The target is the nucleotide exchange factor GrpE from Hyphomicrobiales. The site is a largely helical surface where phenylalanines and aliphatic side chains are bordered by charged residues.

Target sequence: MMADGAEPKNVEAVLLDLALEGWRFQKLFARAMTKLDAGEALRFANQHRYFVRRIGESLQSVGIRLENVEGEPYDAGSAVTAINIADFEPDDELVVDQMIEPIVMNAAGLLRPGTVTLRKAGQ

Starting minibinder, 87 residues: MSEEERKQDEKDLEEILEILELLDKVGMDEEPFDRVFERALRHLEGSEDPIETLRRMVREDPISPQQELFVKLMIVILQMAEFRRRS

Computed backbone of the complex, before any changes:
Amino acid sequence: MMADGAEPKNVEAVLLDLALEGWRFQKLFARAMTKLDAGEALRFANQHRYFVRRIGESLQSVGIRLENVEGEPYDAGSAVTAINIADFEPDDELVVDQMIEPIVMNAAGLLRPGTVTLRKAGQ
Amino acid sequence: MSEEERKQDEKDLEEILEILELLDKVGMDEEPFDRVFERALRHLEGSEDPIETLRRMVREDPISPQQELFVKLMIVILQMAEFRRRS
Repeated sequence: MMADGAEPKNVEAVLLDLALEGWRFQKLFARAMTKLDAGEALRFANQHRYFVRRIGESLQSVGIRLENVEGEPYDAGSAVTAINIADFEPDDELVVDQMIEPIVMNAAGLLRPGTVTLRKAGQ
Repeated sequence: MSEEERKQDEKDLEEILEILELLDKVGMDEEPFDRVFERALRHLEGSEDPIETLRRMVREDPISPQQELFVKLMIVILQMAEFRRRS
């Protein structure tokens, strides 16, 4: 750690802010879209998806990866925090329903766990 | 959620929607956006105030209107991140 340069903003931290908030924008967008037609909502969602993809590619160039595990099996060892885990029983077979925030990895491993909602498998 | 949080979310979302509408009209060419994004990252290196640094970039750098809109989108998103950390 380089502490003697005071506390300059890390470009990685800014990139992470952009990626994580950009990822969540679609959820905020859906919340606000009850007053817009579906065509407008779809076009803007597509532009947002492009923005998030471009930021992810730039992060990858500096060794940071964003991982999406939507639809994959969930267990307690998964690198995600499940916000609705209390809705389920311990022996339920669970999959990731929605990925709210991606998993963030670097070369050393897990940098930040993702945030998800869960559903029962087969639902 | 507090009324203040709801109002701020609505304001930020409106600004994002306006920027996205303008970007839709001018197009999102990959190479100019890659270049302005890299320039923005260089400005941010060592920056103590990322949002003000990007605002200064919008005011002062010789970038296209398309690139300007992309940087403004970055600014709004960073404002949302700050607000969420305060909440």

All structures and outcomes here are computed predictions rather than measurements, and real binding may differ. Each mutant is built on, and compared with, the best design so far, called the template. Changes are always in the binder, and the residues they contact belong to the target.

## Mutant 1: Ala81Asp

Ala81, in binder helix 4, lies against target Asp17 and Glu21. With aspartate here, the design is a far poorer predicted binder. No reliable complex is obtained, probably because the change forces a negative charge between two acidic side chains.

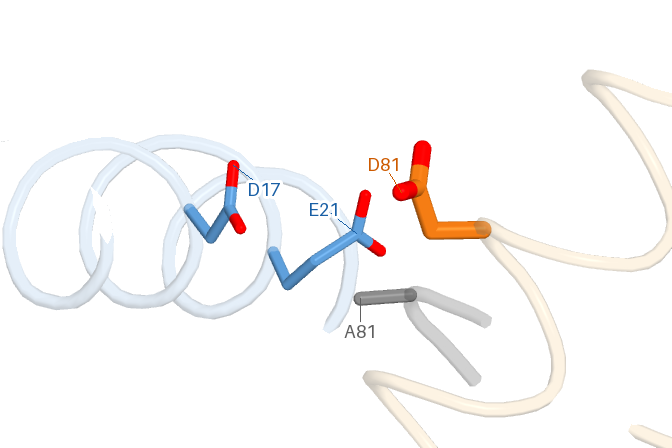
Ala81Asp beside target Asp17 and Glu21, with the old side chain gray, the new one orange and target residues blue. In every panel, a dashed line is a polar contact in that particular model; some don't hold up in repeat predictions, and the text doesn't count them.

## Mutant 2: Met28Phe/Phe70Leu/Ile77His

Met28 touches target Gln47 and Tyr50, Phe70 rests on Phe51, and Ile77 meets Leu18, Glu21 and Phe51. The mutant comes out behind in the prediction, and its placement is uncertain. Polar histidine may suit this largely hydrophobic patch poorly, although the three effects cannot be separated.

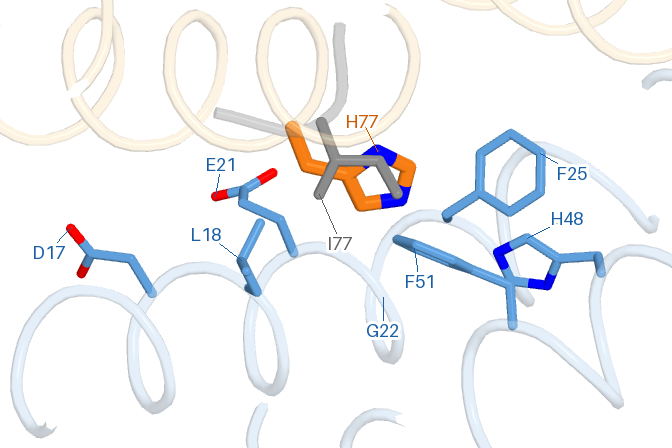
Ile77His with nearby target residues, including Leu18, Glu21, Phe25 and Phe51.

## Mutant 3: Glu30Met

Loop residue Glu30 leans on target Tyr50 and forms a salt bridge with Arg53. Methionine is expected to hurt greatly. The binder has no dependable pose, suggesting that the charge pair helps locate this loop in the starting design.

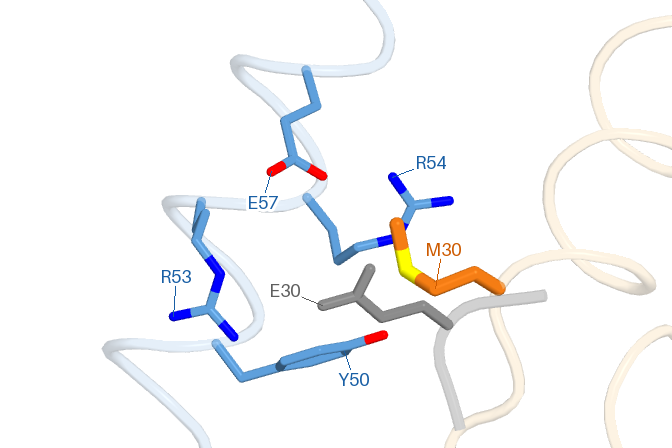
Glu30Met near target Tyr50, Arg53, Arg54 and Glu57.

## Mutant 4: Phe33Tyr

Phe33, in the same loop, contacts target Tyr50. The mutant comes out far ahead in the prediction and becomes the template. Tyr33 hydrogen-bonds to Tyr50 and lies against Arg54, so the added hydroxyl plausibly suits this polar edge. The binder also shifts: its Ile19 reaches target Phe51 and its Leu20 reaches Phe29 and His48, while its Asp34 loses a salt bridge to Arg54.

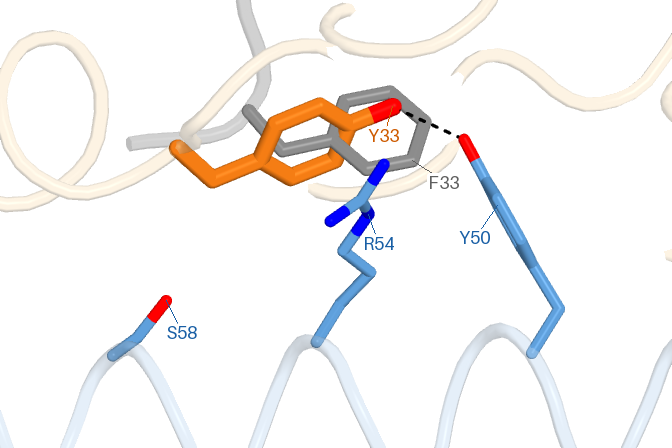
Phe33Tyr with target Tyr50, Arg54 and Ser58, the old binder superposed on the new pose.

## Mutant 5: Glu48Gln/Leu73Val/Ile77Val

Glu48 grazes target Asn10, while in helix 4, Leu73 touches Phe51 and Ile77 covers Leu18, Glu21 and Gly22. This combination is a much poorer predicted binder. Gln48 has no stable partner. Both valines still reach the target, but binder Ile19 and Leu20 lose Phe51. Valine's shorter reach and lower helix propensity may loosen the interface.

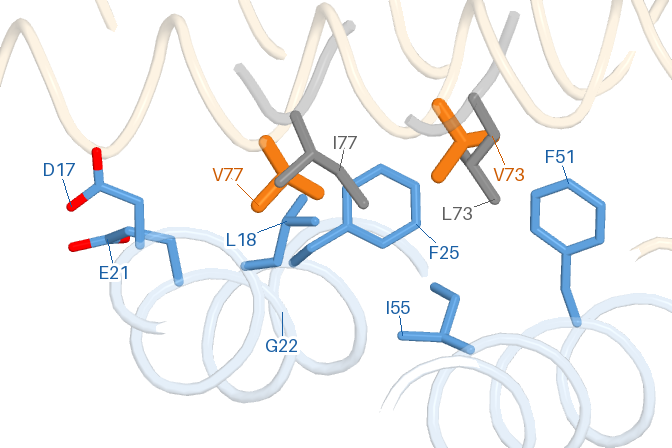
Leu73Val and Ile77Val among target residues including Leu18, Glu21, Phe25 and Phe51.

## Mutant 6: Ile19His/Glu31Ser/Ser47Leu

Ile19 in helix 1 contacts target Phe51, and loop residues Glu31 and Ser47 make backbone hydrogen bonds to Arg54 and Asn10, respectively. Together the changes are expected to hurt severely, and no clear binding mode emerges. A more polar neighbor for Phe51 and altered loop geometry are both possible causes.

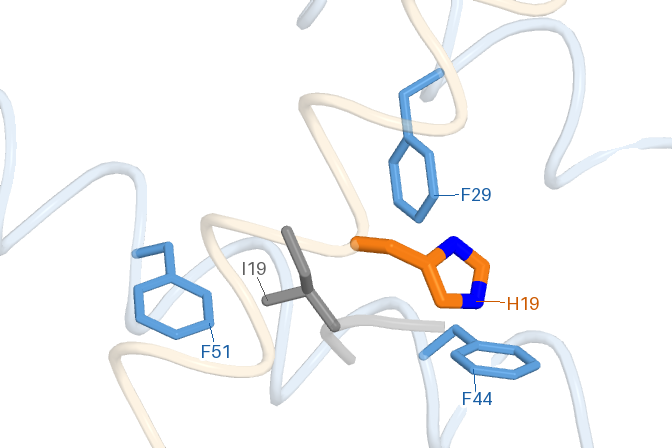
Ile19His with target Phe29, Phe44 and Phe51, the mutant superposed on the template's pose.

## Mutant 7: Met1Tyr/Met80Asn/Ala81Tyr

Met1 brushes target Arg31, Met80 lies on Glu21 and Phe25, and Ala81 sits against Asp17 and Glu21. The prediction puts this mutant far behind and cannot place it reliably. Tyrosine may crowd position 81, and asparagine may weaken both the helix and its nonpolar contact.

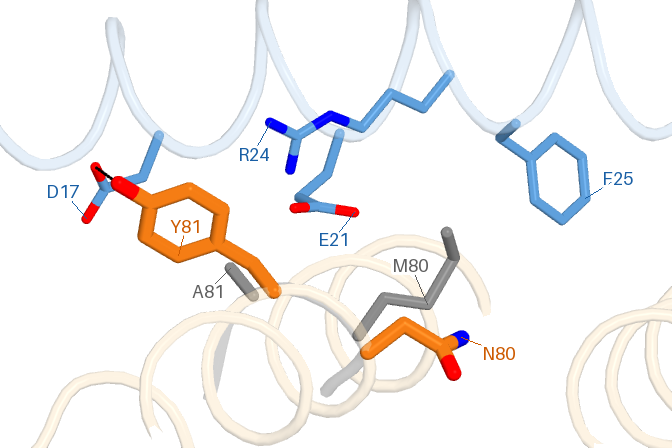
Met80Asn and Ala81Tyr beside target Asp17, Glu21, Arg24 and Phe25.

## Mutant 8: Asp24Glu/Phe37Met/Pro50Phe

Asp24 pairs with target Arg43 and hydrogen-bonds to Gln47. Phe37 in helix 2 contacts Leu15, Leu18, Ser58 and Val62, and Pro50 in helix 3 touches Val14. The result is a far poorer predicted binder. With no trustworthy pose, contacts cannot explain it, though losing the Phe37 ring could leave a hydrophobic patch underfilled.

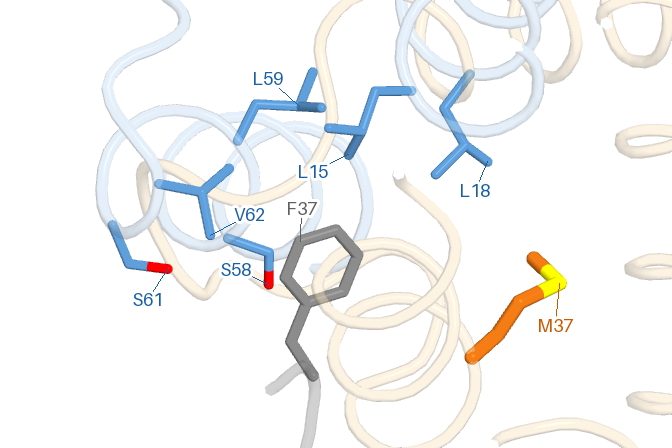
Phe37Met near target Leu15, Leu18, Ser58 and Val62, the mutant superposed on the template's pose.

## Mutant 9: Asp24Pro/Asp29Pro/Glu30Pro

These acidic residues form salt bridges with target Arg43, Arg54 and Arg53, respectively, and Asp29 also hydrogen-bonds to Tyr50. The prolines are expected to hurt. They only skim the target, and the binder shifts. Lost charge pairing and a constrained backbone probably both contribute.

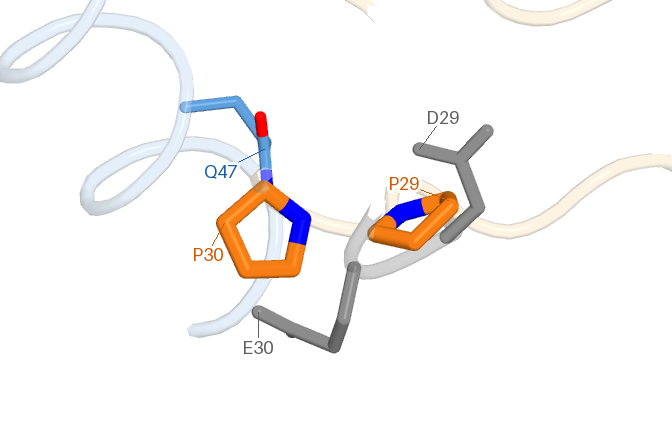
Asp29Pro and Glu30Pro with target Gln47, the old binder superposed on the new pose.

## Mutant 10: Glu21Arg/Tyr33Leu/Ile77Phe

Binder Glu21 touches target Phe44, Tyr33 engages Tyr50 and Arg54, and Ile77 covers target Leu18, Glu21 and Gly22. The mutant is a better predicted binder, and all three changes enter the template. Arg21 retains Phe44, while Leu33 keeps Arg54 but lacks the hydrogen bond to Tyr50. Phe77 adds Phe25 and Ile55. Its ring may fill space over the small Gly22, although its contribution is not isolated.

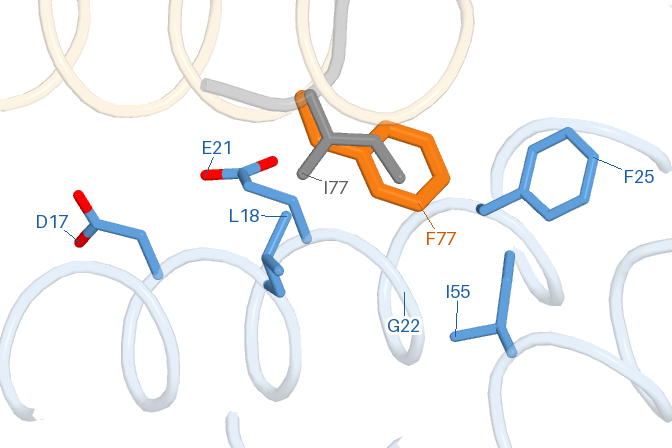
Ile77Phe among target Asp17, Leu18, Glu21, Gly22, Phe25 and Ile55.

## Mutant 11: Asp24Ser/Leu33Tyr/Leu69Tyr

Asp24 engages target Arg43 and Gln47, Leu33 rests on Arg54, and Leu69 just reaches Phe51. This set comes out far behind in the prediction. Ser24 only grazes Arg43, Tyr33 touches Tyr50 without a hydrogen bond, and Tyr69 finds no consistent partner. Losing the Asp24 salt bridge and hydrogen bond is a plausible cause.

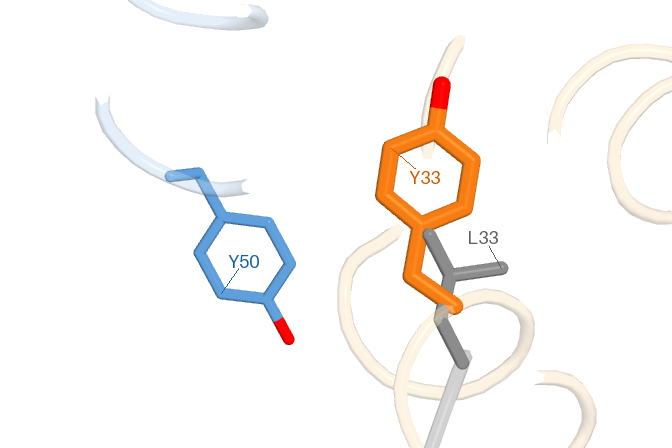
Leu33Tyr with target Tyr50, the old binder superposed on the new pose.

## Mutant 12: Met28Phe

Met28 lies along target Asn46, Gln47 and Tyr50. Phenylalanine leaves predicted binding about level, and the template keeps methionine. The ring retains Gln47 and Tyr50, suggesting that either nonpolar side chain serves. This points toward the other changes as the liability in mutant 2, though the template differs.

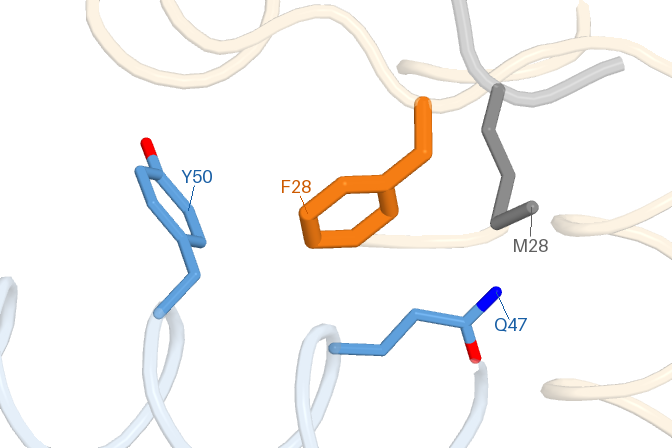
Met28Phe with target Gln47 and Tyr50, the old binder superposed on the new pose.

## Mutant 13: Leu23His

Leu23, in helix 1, contacts target Gln47, Tyr50 and Phe51. Histidine gives a poorer predicted binder. It makes only glancing contact with Phe44 in a shifted pose, and binder Asp24 loses its salt bridge to Arg43. The aromatic patch seems to prefer a nonpolar partner here.

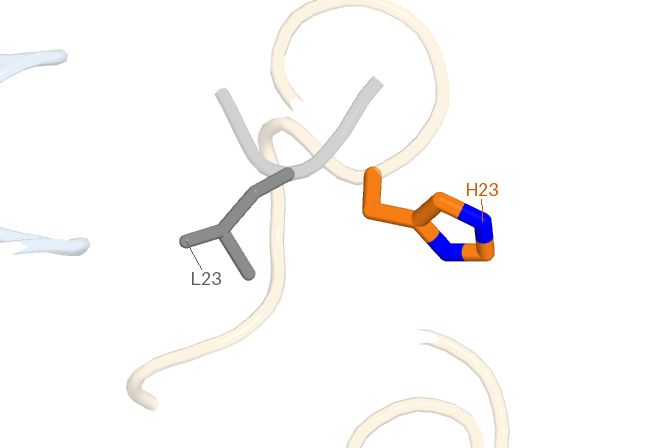
Leu23His, with the old binder superposed on the new pose.

## Mutant 14: Leu20Phe/Leu23Met/Leu33Tyr

Leu20 sits among target Phe29, Phe44, Gln47 and Phe51. Leu23 meets Gln47, Tyr50 and Phe51, and Leu33 touches Arg54. The combination comes out ahead in the prediction and becomes the template. Phe20 adds Phe25, His48 and a backbone hydrogen bond to Gln47, while Met23 keeps Gln47 and Phe51. Binder Tyr33 and Asp29 both hydrogen-bond to Tyr50 again. Fuller aromatic packing and restored polar contacts may share the credit.

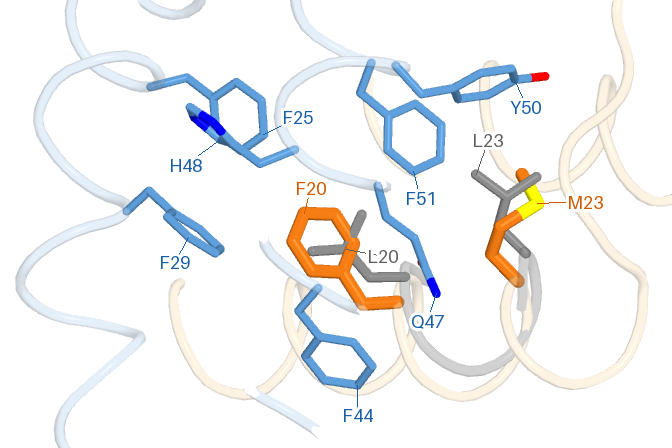
Leu20Phe and Leu23Met with target Phe25, Phe29, Phe44, Gln47, His48, Tyr50 and Phe51.

## Mutant 15: Ile19Met/Phe20Ile/Tyr33Met

Ile19 touches target Phe51, Phe20 occupies the aromatic cluster, and Tyr33 engages Tyr50 and Arg54. Replacing them is expected to hurt greatly. In a shifted pose, Met19 has no persistent contact, Ile20 keeps only Phe44, and Met33 touches Tyr50 without hydrogen bonding. The smaller, branched isoleucine probably underfills the cluster, though all three changes may matter.

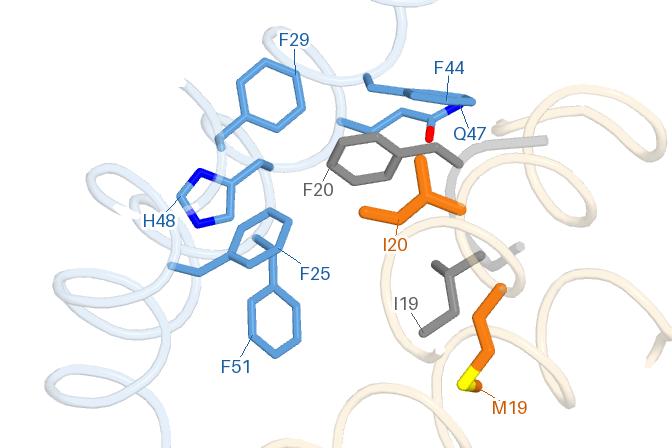
Ile19Met and Phe20Ile with target Phe25, Phe29, Phe44, Gln47, His48 and Phe51.

## Mutant 16: Leu17Arg

Leu17, in helix 1, rests on target Leu36 and Phe44. Arginine comes out behind in the prediction. It keeps both partners, but binder Ile19 loses target Phe51 and binder Phe20 loses Phe25. A long, charged side chain on this nonpolar patch may disturb packing along the helix.

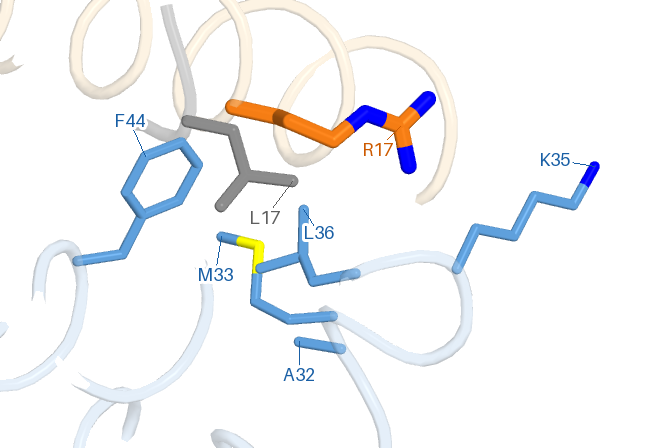
Leu17Arg near target Ala32, Met33, Lys35, Leu36 and Phe44.

## Final design and target preferences

Mutant 14 is the best design overall. It carries Leu20Phe/Glu21Arg/Leu23Met/Phe33Tyr/Ile77Phe relative to the start and is a far better predicted binder.

Final sequence: MSEEERKQDEKDLEEILEIFRLMDKVGMDEEPYDRVFERALRHLEGSEDPIETLRRMVREDPISPQQELFVKLMIVFLQMAEFRRRS

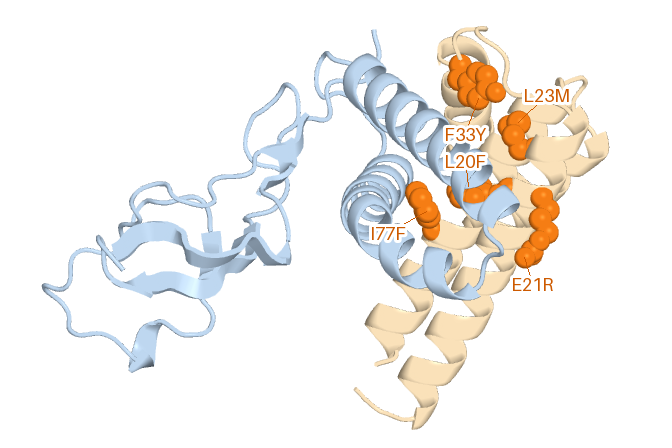
The final complex, with the target pale blue, the binder pale orange and side chains that differ from the start as orange spheres.

The predictions favor a hydrophobic center built from binder helices 1 and 4. Phenylalanine at 20 fills the target's aromatic cluster, and phenylalanine at 77 spans Leu18, Gly22 and Phe25, although each is tested only alongside other changes. Nonpolar residues at binder positions 17, 19, 23 and 73 flank them, and Phe37 covers the target patch around Leu15.

At the rim, the predictions favor complementary polar groups. Binder Tyr33 hydrogen-bonds to target Tyr50, and Asp24 and Asp29 pair with target Arg43 and Arg54. Binder Arg21, Arg84 and Arg85 meet target Glu40, Glu21 and Asp17, respectively. Position 28 accepts methionine or phenylalanine, while 81 fares best as a small, uncharged alanine.

Single changes argue against aspartate at 81, arginine at 17, histidine at 23 and, in the starting design, methionine in place of Glu30. Less directly, combined changes argue against prolines at 24, 29 and 30, removing the acid at 24, and small, branched side chains at 20, 73 and 77.